Designing a nanobody against a YqaI-like protein

How does a flexible loop grip an acidic protein at a site where short strands and turns mix hydrocarbon side chains with polar groups? Burying hydrocarbon can pay, but any polar group stripped of water needs a new partner. Here the target is a YqaI-like protein from Bacillaceae, possibly a single domain of it, and the binder is a 121-residue nanobody. All structures and outcomes are computed, not measured.

Target sequence: MRDHPVIEQINRTGFPNMISQPVHAGIDYFGSEILAGDEIVIDENTGEVVLKENLEDYLVEVYEFRFTTAE

Starting nanobody: QVQLQESGGGLEQPGGSLRLSCATSGVKGIILALGWYRQAPGKQRELVATFDSDDGIEYADFVEGRFTISRDNAKNTVYLQMNGLRPEDTAVYYCHALIRYGGLPFGFDYWGQGTQVTVSS

The two are predicted to dock like this:
């Protein structure tokens, strides 16, 4: 992934200046910000990206997964 | 899932021609680049020709007008027409795609299995 270091560098500086551009963070399926180092899941069937922490919600919403307990 | 399948490699004489094909499937993201790389034994993989996201074409300098990249969107296939083949063109030729997903600011590289091109010396 060729652009990871650039994203991390921008996010780490966070230094405002007169010519600064917005920090370019990724956005997951739910609109959550993706920062360098975050774990992500790519759904190659839909082309969507989700933070790993949001995977279960994504599976419920997009694929109608049901999470339950074997009894 | 993304699949890239090359075909059309083989053995040729100097000055000969080959046409490589790469069938693509399972692409659900945005293609930022689609084209061809090659790797000779003991050398690093190097660009041969590629389409960029704006359908612009880039050729490596060593191509020297001998190769032409093209594509047929109806068949989801990209081609490399190789003319004026030389022994130094001997390599495994790989189909390559750079695909971006969702709201990410970068893409992921995908590679085919490769097809051998051998030009006799």
């Amino acid at each position: 992934m060729r652009d990871h270091p650039v994203i991390e560098q921008i996010n780490r500086t966070g230094f405002p200046n007169m010519i600064s551009q917005p920090v370019h963070a990724g956005i997951d399926y739910f609109g959550s910000e993706i920062l360098a180092g975050d774990e992500i899941v790519i759904d190659e069937n839909t082309g969507e990206v989700v933070l790993k922490e949001n995977l279960e919600d994504y599976l419920v919403e997009v694929y109608e997964f049901r999470f339950t307990t074997a009894e | 899932q993304v699949q890239l399948q090359e075909s059309g490699g083989g053995l040729e004489q100097p000055g000969g021609s080959l046409r490589l094909s790469c069938a693509t499937s399972g692409v659900k993201g945005i293609i930022l680049a689609l084209g061809w790389y090659r790797q000779a034994p003991g050398k690093q993989r190097e660009l041969v020709a590629t389409f960029d996201s704006d359908d612009g074409i880039e050729y490596a300098d060593f191509v020297e007008g001998r190769f032409t990249i093209s594509r047929d969107n109806a068949k989801n296939t990209v081609y490399l027409q190789m003319n004026g083949l030389r022994p130094e063109d001997t390599a495994v030729y790989y189909c390559h795609a750079l695909i971006r997903y969702g709201g990410l600011p970068f893409g992921f590289d995908y590679w085919g299995q490769g097809t051998q091109v051998t030009v006799s010396s």

Numbering runs sequentially along each chain, not by an antibody scheme. Binder position 28 lies in the CDR1 loop, and positions 101 to 110 in CDR3. Each step mutates the incumbent, the best design so far, and is judged against it.

At the outset, binder Tyr101 rests against target Ile42, Glu44 and Gly47, while Gly107 makes no lasting contact. Is Tyr101Trp/Gly107Val predicted to weaken the interaction? Yes, and the starting design stays. The variant has no reliable bound position, so its contacts cannot explain the loss. Either the larger ring or the stiffer, branched valine could be responsible.

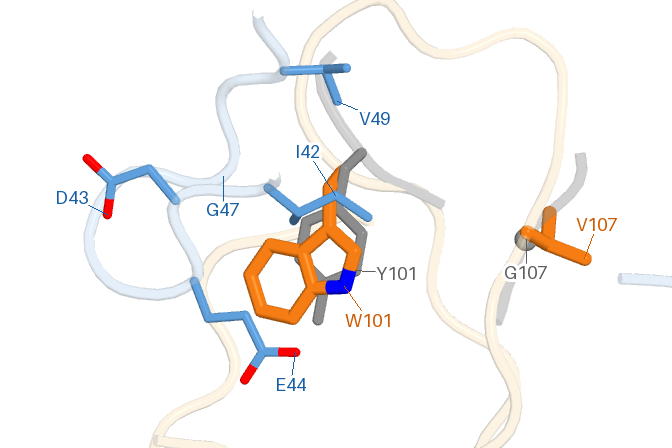
Tyr101Trp/Gly107Val laid onto the earlier pose near target Ile42, Glu44 and Gly47, with old side chains gray, new ones orange and target residues blue. Dashes in these pictures mark polar contacts in a single prediction; the text counts only contacts that most of the models share.

Binder Lys28 lies along the target's Glu44, Asn45 and Thr46 loop, and Pro105 only grazes target His24 and Gly26. What affinity change is expected for Lys28His/Pro105Asn? A large increase, making this the incumbent. The binder shifts, and His28 touches target Glu44 and Asn45. Asn105 hydrogen-bonds to the target's His24 backbone and pairs backbone to backbone with its Ala25, which binder Phe106 now also touches. Proline lacks a backbone NH, so replacing it plausibly permits this strand pairing, though both mutations may contribute.

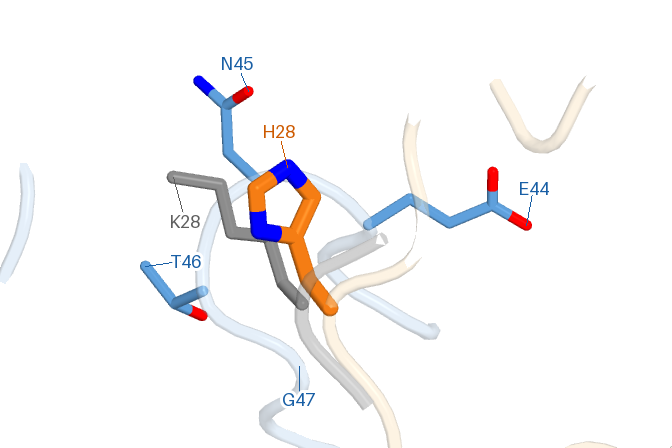
Lys28His beside target Glu44, Asn45, Thr46 and Gly47.

Binder His28 now meets the target's Glu44 loop, and Asn105 binds its His24 and Ala25. In the model, does His28Thr/Asn105Pro weaken or strengthen the association? It weakens it, and is dropped. Thr28 gains hydrogen bonds to the backbone of target Glu44 and Gly47, but the binder shifts, position 105 loses its bonds, and Phe106 leaves target Ala25. This supports the inference that proline at 105 is a liability.

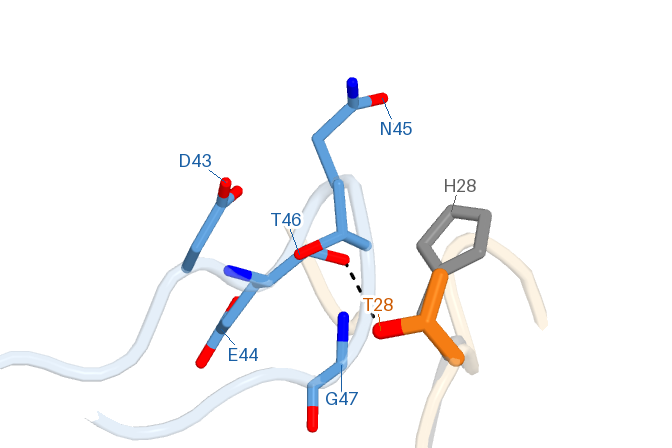
His28Thr near target Glu44 and Gly47, with the old binder laid onto the new pose.

Binder Tyr101 covers target Ile42 and Gly47, and Gly102 shares a backbone hydrogen bond with that same Gly47. Is Tyr101Thr/Gly102His predicted to strengthen the binder's hold? No, binding gets much weaker, and the incumbent stands. Thr101 no longer reaches target Ile42, the backbone bond at 102 disappears, and the displaced binder pulls Leu104 off target Ile40. Losing the ring and crowding a glycine position could each be costly.

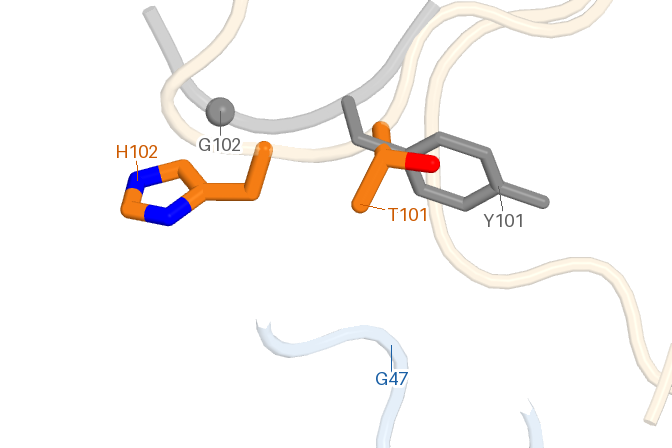
Tyr101Thr/Gly102His beside target Gly47, with the old binder laid onto the new pose.

Alongside Tyr101 and its contact with target Ile42, binder Gly103 pairs with the backbone of target Ile27. Is Tyr101Asp/Gly103Ala expected to be a better binder than the incumbent? No, a far poorer one, and it is discarded. No dependable complex emerges. A carboxylate near target Ile42 and Glu44 seems a poor match, but the added methyl at 103 may also matter.

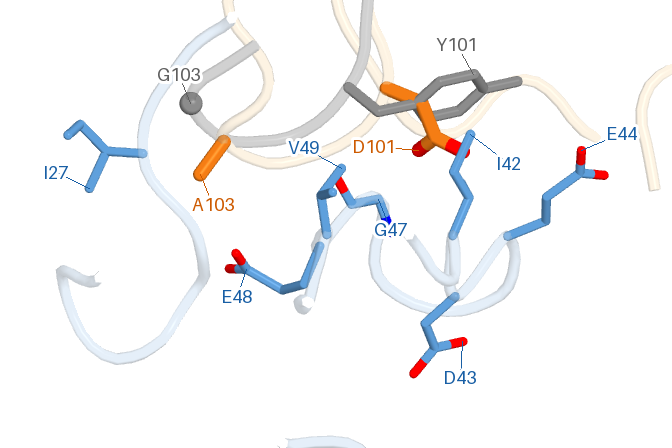
Tyr101Asp/Gly103Ala laid onto the earlier pose near target Ile27, Ile42 and Glu44.

Binder His28 still touches target Glu44 and Asn45, and Tyr101 sits on target Ile42 and Gly47. Does His28Asn/Tyr101Trp weaken the computed interaction? No, it tightens, and both mutations pass into the new incumbent. Asn28 hydrogen-bonds to the backbone of target Glu44 and Asn45, while Trp101 spans target Ile42, Glu44 and Gly47. A small amide and a broader ring both look well suited, and neither can take sole credit. Since tryptophan fits here, the first step's loss may reflect Val107 or the different background.

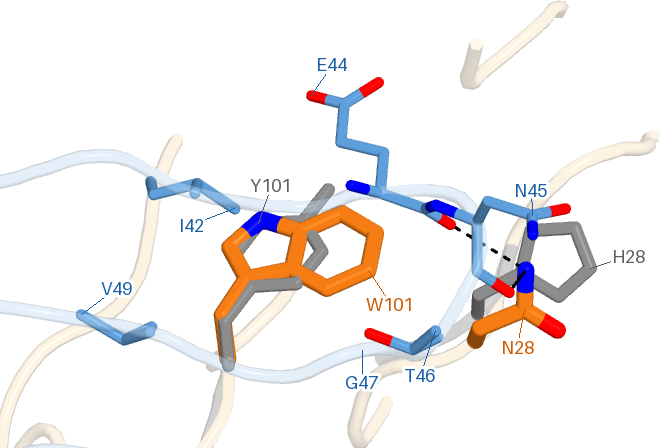
His28Asn/Tyr101Trp against target Ile42, Glu44, Asn45 and Gly47.

Binder Leu104 nestles against target Ile40 and Val49, and Phe106 leans on target Ala25. What is the expected affinity change for Leu104Met/Phe106Ile? A decrease, so neither is kept. Met104 retains both partners and adds target Ala25, but Ile106 loses steady contact. The missing ring or methionine's greater flexibility may outweigh the extra reach.

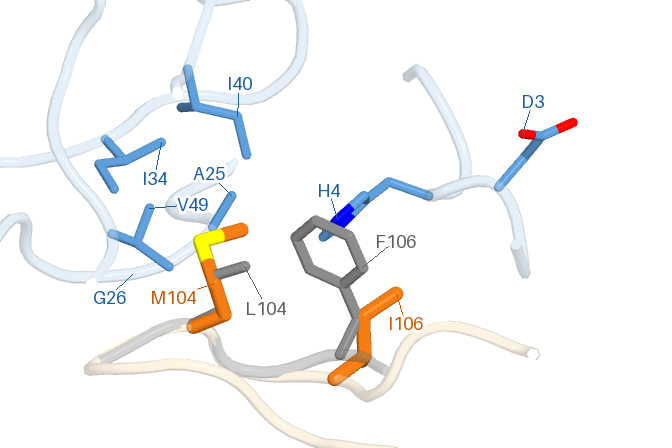
Leu104Met/Phe106Ile near target Ala25, Ile40 and Val49.

Binder Asn28 bonds to the backbone of target Glu44 and Asn45, and Tyr110 hydrogen-bonds to target Glu44. Is Asn28Ala/Tyr110Glu predicted to weaken or strengthen the association? It does neither, and the incumbent remains. Ala28 merely touches target Thr46, and Glu110 has no stable partner. All these hydrogen bonds appear dispensable, perhaps because water can substitute for them.

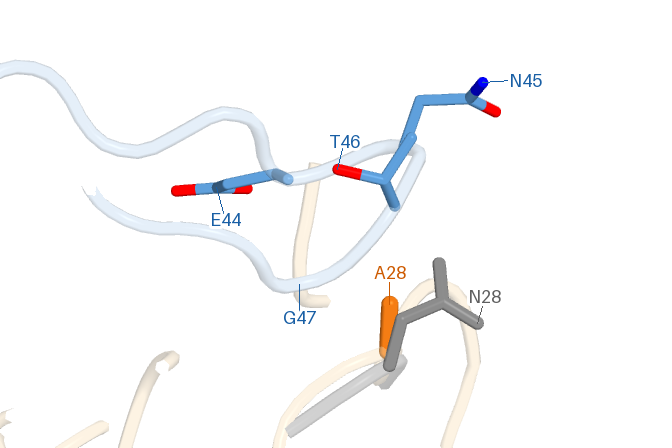
Asn28Ala beside target Glu44, Asn45 and Thr46.

The same binder pair, Asn28 and Tyr110, with its bonds to the target's Glu44 loop, next becomes Asn28Tyr/Tyr110Asn. Does this strengthen the modelled hold? No, binding gets far weaker, and the variant is set aside. Tyr28 lies against target Asn45 and Thr46, and Asn110 makes no steady contact. The previous step shed the same bonds harmlessly, so the contacts do not explain this drop.

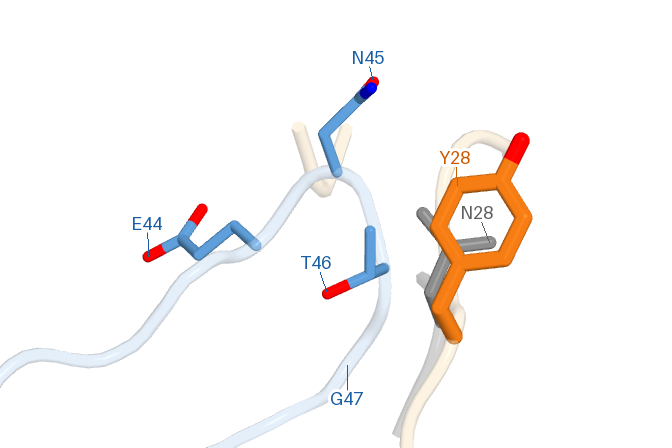
Asn28Tyr beside target Glu44, Asn45 and Thr46.

Binder Trp101 covers target Ile42, Glu44 and Gly47, while Asn105 bonds to target His24 and Ala25. Is Trp101Gln/Asn105Val predicted to be the better binder? No, it is poorer and goes no further. Gln101 hydrogen-bonds to target Glu44 but gives up the ring's packing. Val105 loses the bond to target His24 yet keeps the backbone pairing with Ala25. Minor contacts also rearrange, but the uncovered target Ile42 seems the likelier cost.

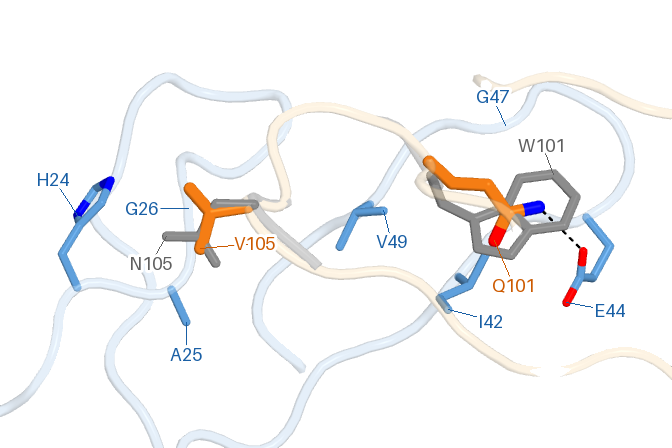
Trp101Gln/Asn105Val near target His24, Ala25, Ile42 and Glu44.

The binder's Asn28 bonds to target Glu44 and Asn45, and its Asn105 to target His24 and Ala25. Is Asn28Lys/Asn105Ile expected to weaken the interaction? No, it is essentially unaffected, and the incumbent is retained. Lys28 touches only target Thr46. Ile105 rests on target His24 and Ala25 and preserves the backbone pairing. This suggests that the backbone at 105 matters more than its side chain, and points to glutamine as the previous step's problem.

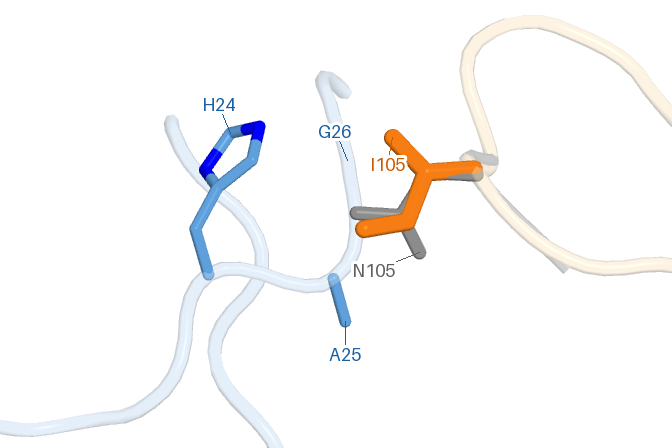
Asn105Ile beside target His24, Ala25 and Gly26.

Binder Leu104 contacts target Ile40 and Val49, and Tyr110 bonds to target Glu44. What affinity change is predicted for Leu104Ser/Tyr110Lys? A large decrease, leaving the incumbent in place. The model finds no convincing placement. Tyr110 has been replaced without penalty before, so suspicion falls on serine, which is small and polar for a hydrophobic patch, though lysine is not cleared.

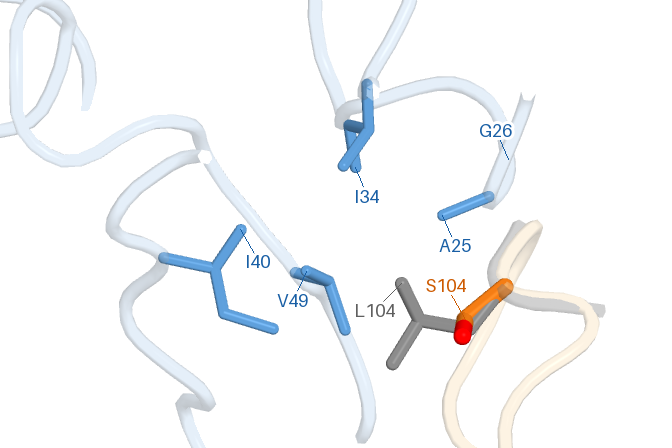
Leu104Ser laid onto the earlier pose near target Ile34, Ile40 and Val49.

Binder Trp101 lies over target Ile42, Glu44 and Gly47, and Gly103 pairs with target Ile27. Does Trp101Arg/Gly103Arg weaken or strengthen the computed association? It weakens it, and is not adopted. Arg101 still touches target Ile42 and forms a salt bridge with target Glu44. Arg103 keeps the backbone pairing and adds a bond to the backbone of target Asp28. These polar gains may fail to repay the lost ring or the lost freedom of glycine.

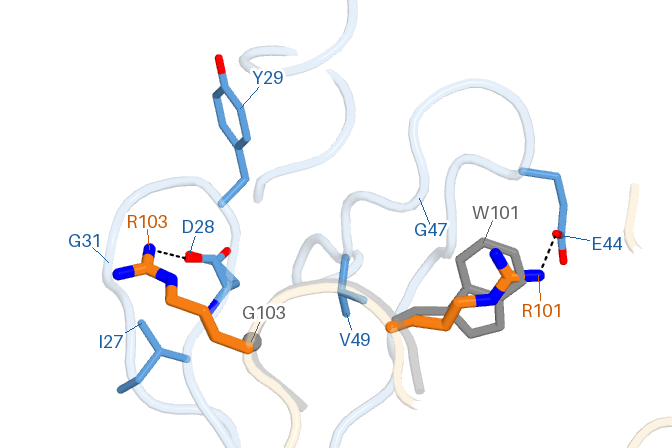
Trp101Arg/Gly103Arg near target Ile27, Asp28 and Glu44.

Binder Phe108 also presses on target Ile42, while Asn28 bonds to the backbone of target Glu44 and Asn45. Is Asn28Arg/Phe108Asp expected to strengthen the hold? No, binding gets weaker, and the incumbent stays. Arg28 preserves those bonds, whereas Asp108 scarcely reaches target Ile42. Swapping a hydrophobic ring for a charge there is the more plausible cause.

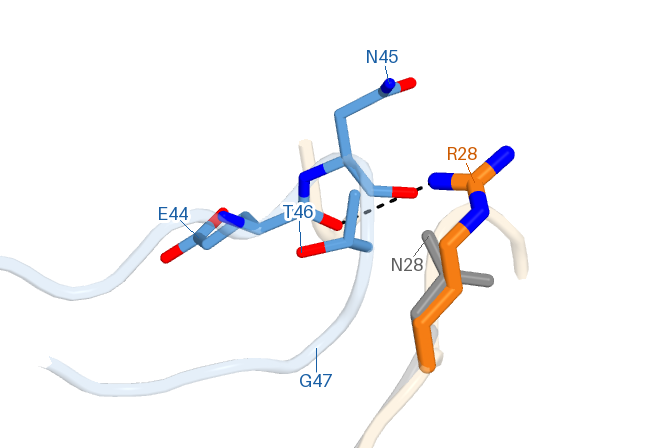
Asn28Arg beside target Glu44, Asn45 and Thr46.

Binder Gly103 pairs with target Ile27, and its neighbor Leu104 contacts target Ile40 and Val49. Is Gly103Ala/Leu104Ile predicted to outperform the incumbent? No, it is a much poorer binder and is rejected. Ala103 keeps the backbone bond, but Ile104 reaches only target Val49. Isoleucine branches closer to the backbone than leucine and may fit this patch badly. Alanine remains suspect too, having appeared in another large predicted loss.

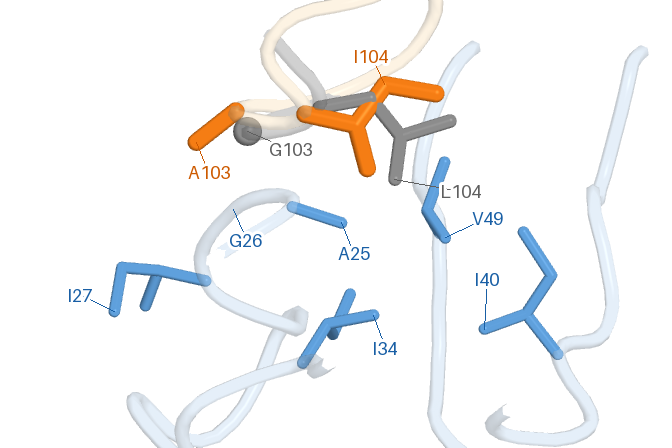
Gly103Ala/Leu104Ile near target Ile27, Ile40 and Val49.

Binder Asn28 bonds to the target's Glu44 loop, and Leu104 sits on target Ile40 and Val49. Does Asn28Gln/Leu104Gly weaken the predicted interaction? Yes, greatly, so it is not carried forward. No trustworthy bound arrangement is found. Because position 28 has accepted both alanine and lysine, removing the leucine side chain is the likelier explanation.

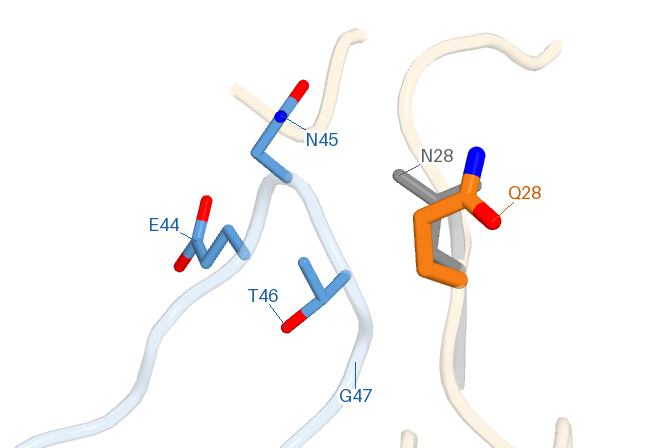
Asn28Gln beside target Glu44, Asn45 and Thr46.

The best design overall comes from the sixth step and differs from the start by Lys28Asn/Tyr101Trp/Pro105Asn. It is predicted to bind far better than the starting nanobody, with moderate confidence in its modelled interface.

Final nanobody: QVQLQESGGGLEQPGGSLRLSCATSGVNGIILALGWYRQAPGKQRELVATFDSDDGIEYADFVEGRFTISRDNAKNTVYLQMNGLRPEDTAVYYCHALIRWGGLNFGFDYWGQGTQVTVSS

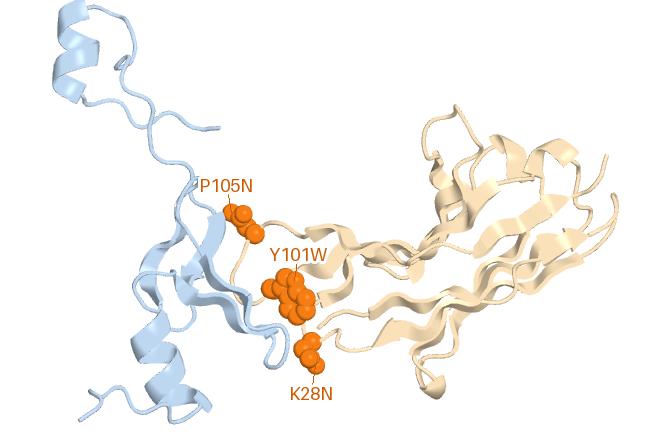
The whole final complex, with the target pale blue, the binder pale orange and side chains that differ from the start as orange spheres.

What does this target want? The predictions favor a CDR3 that pairs with its backbone while covering its hydrophobic side chains. Binder positions 102, 103 and 105 bond to target Gly47, Ile27 and Ala25, respectively. Glycine is the safest choice at 102 and 103, while 105 accepts asparagine or isoleucine. The favored packing comes from a large aromatic at 101 and phenylalanine at 108 on target Ile42, leucine at 104 on target Ile40 and Val49, and phenylalanine at 106 on target Ala25. The side-chain hydrogen bonds from binder positions 28 and 110 seem optional, although not every replacement there is harmless.

Since all mutations came in pairs, these assignments remain inferences. The predictions argue against proline at 105, against shrinking or reshaping Leu104, and against trading aromatic rings for polar or charged groups, even when the trade offers a salt bridge to this acidic target.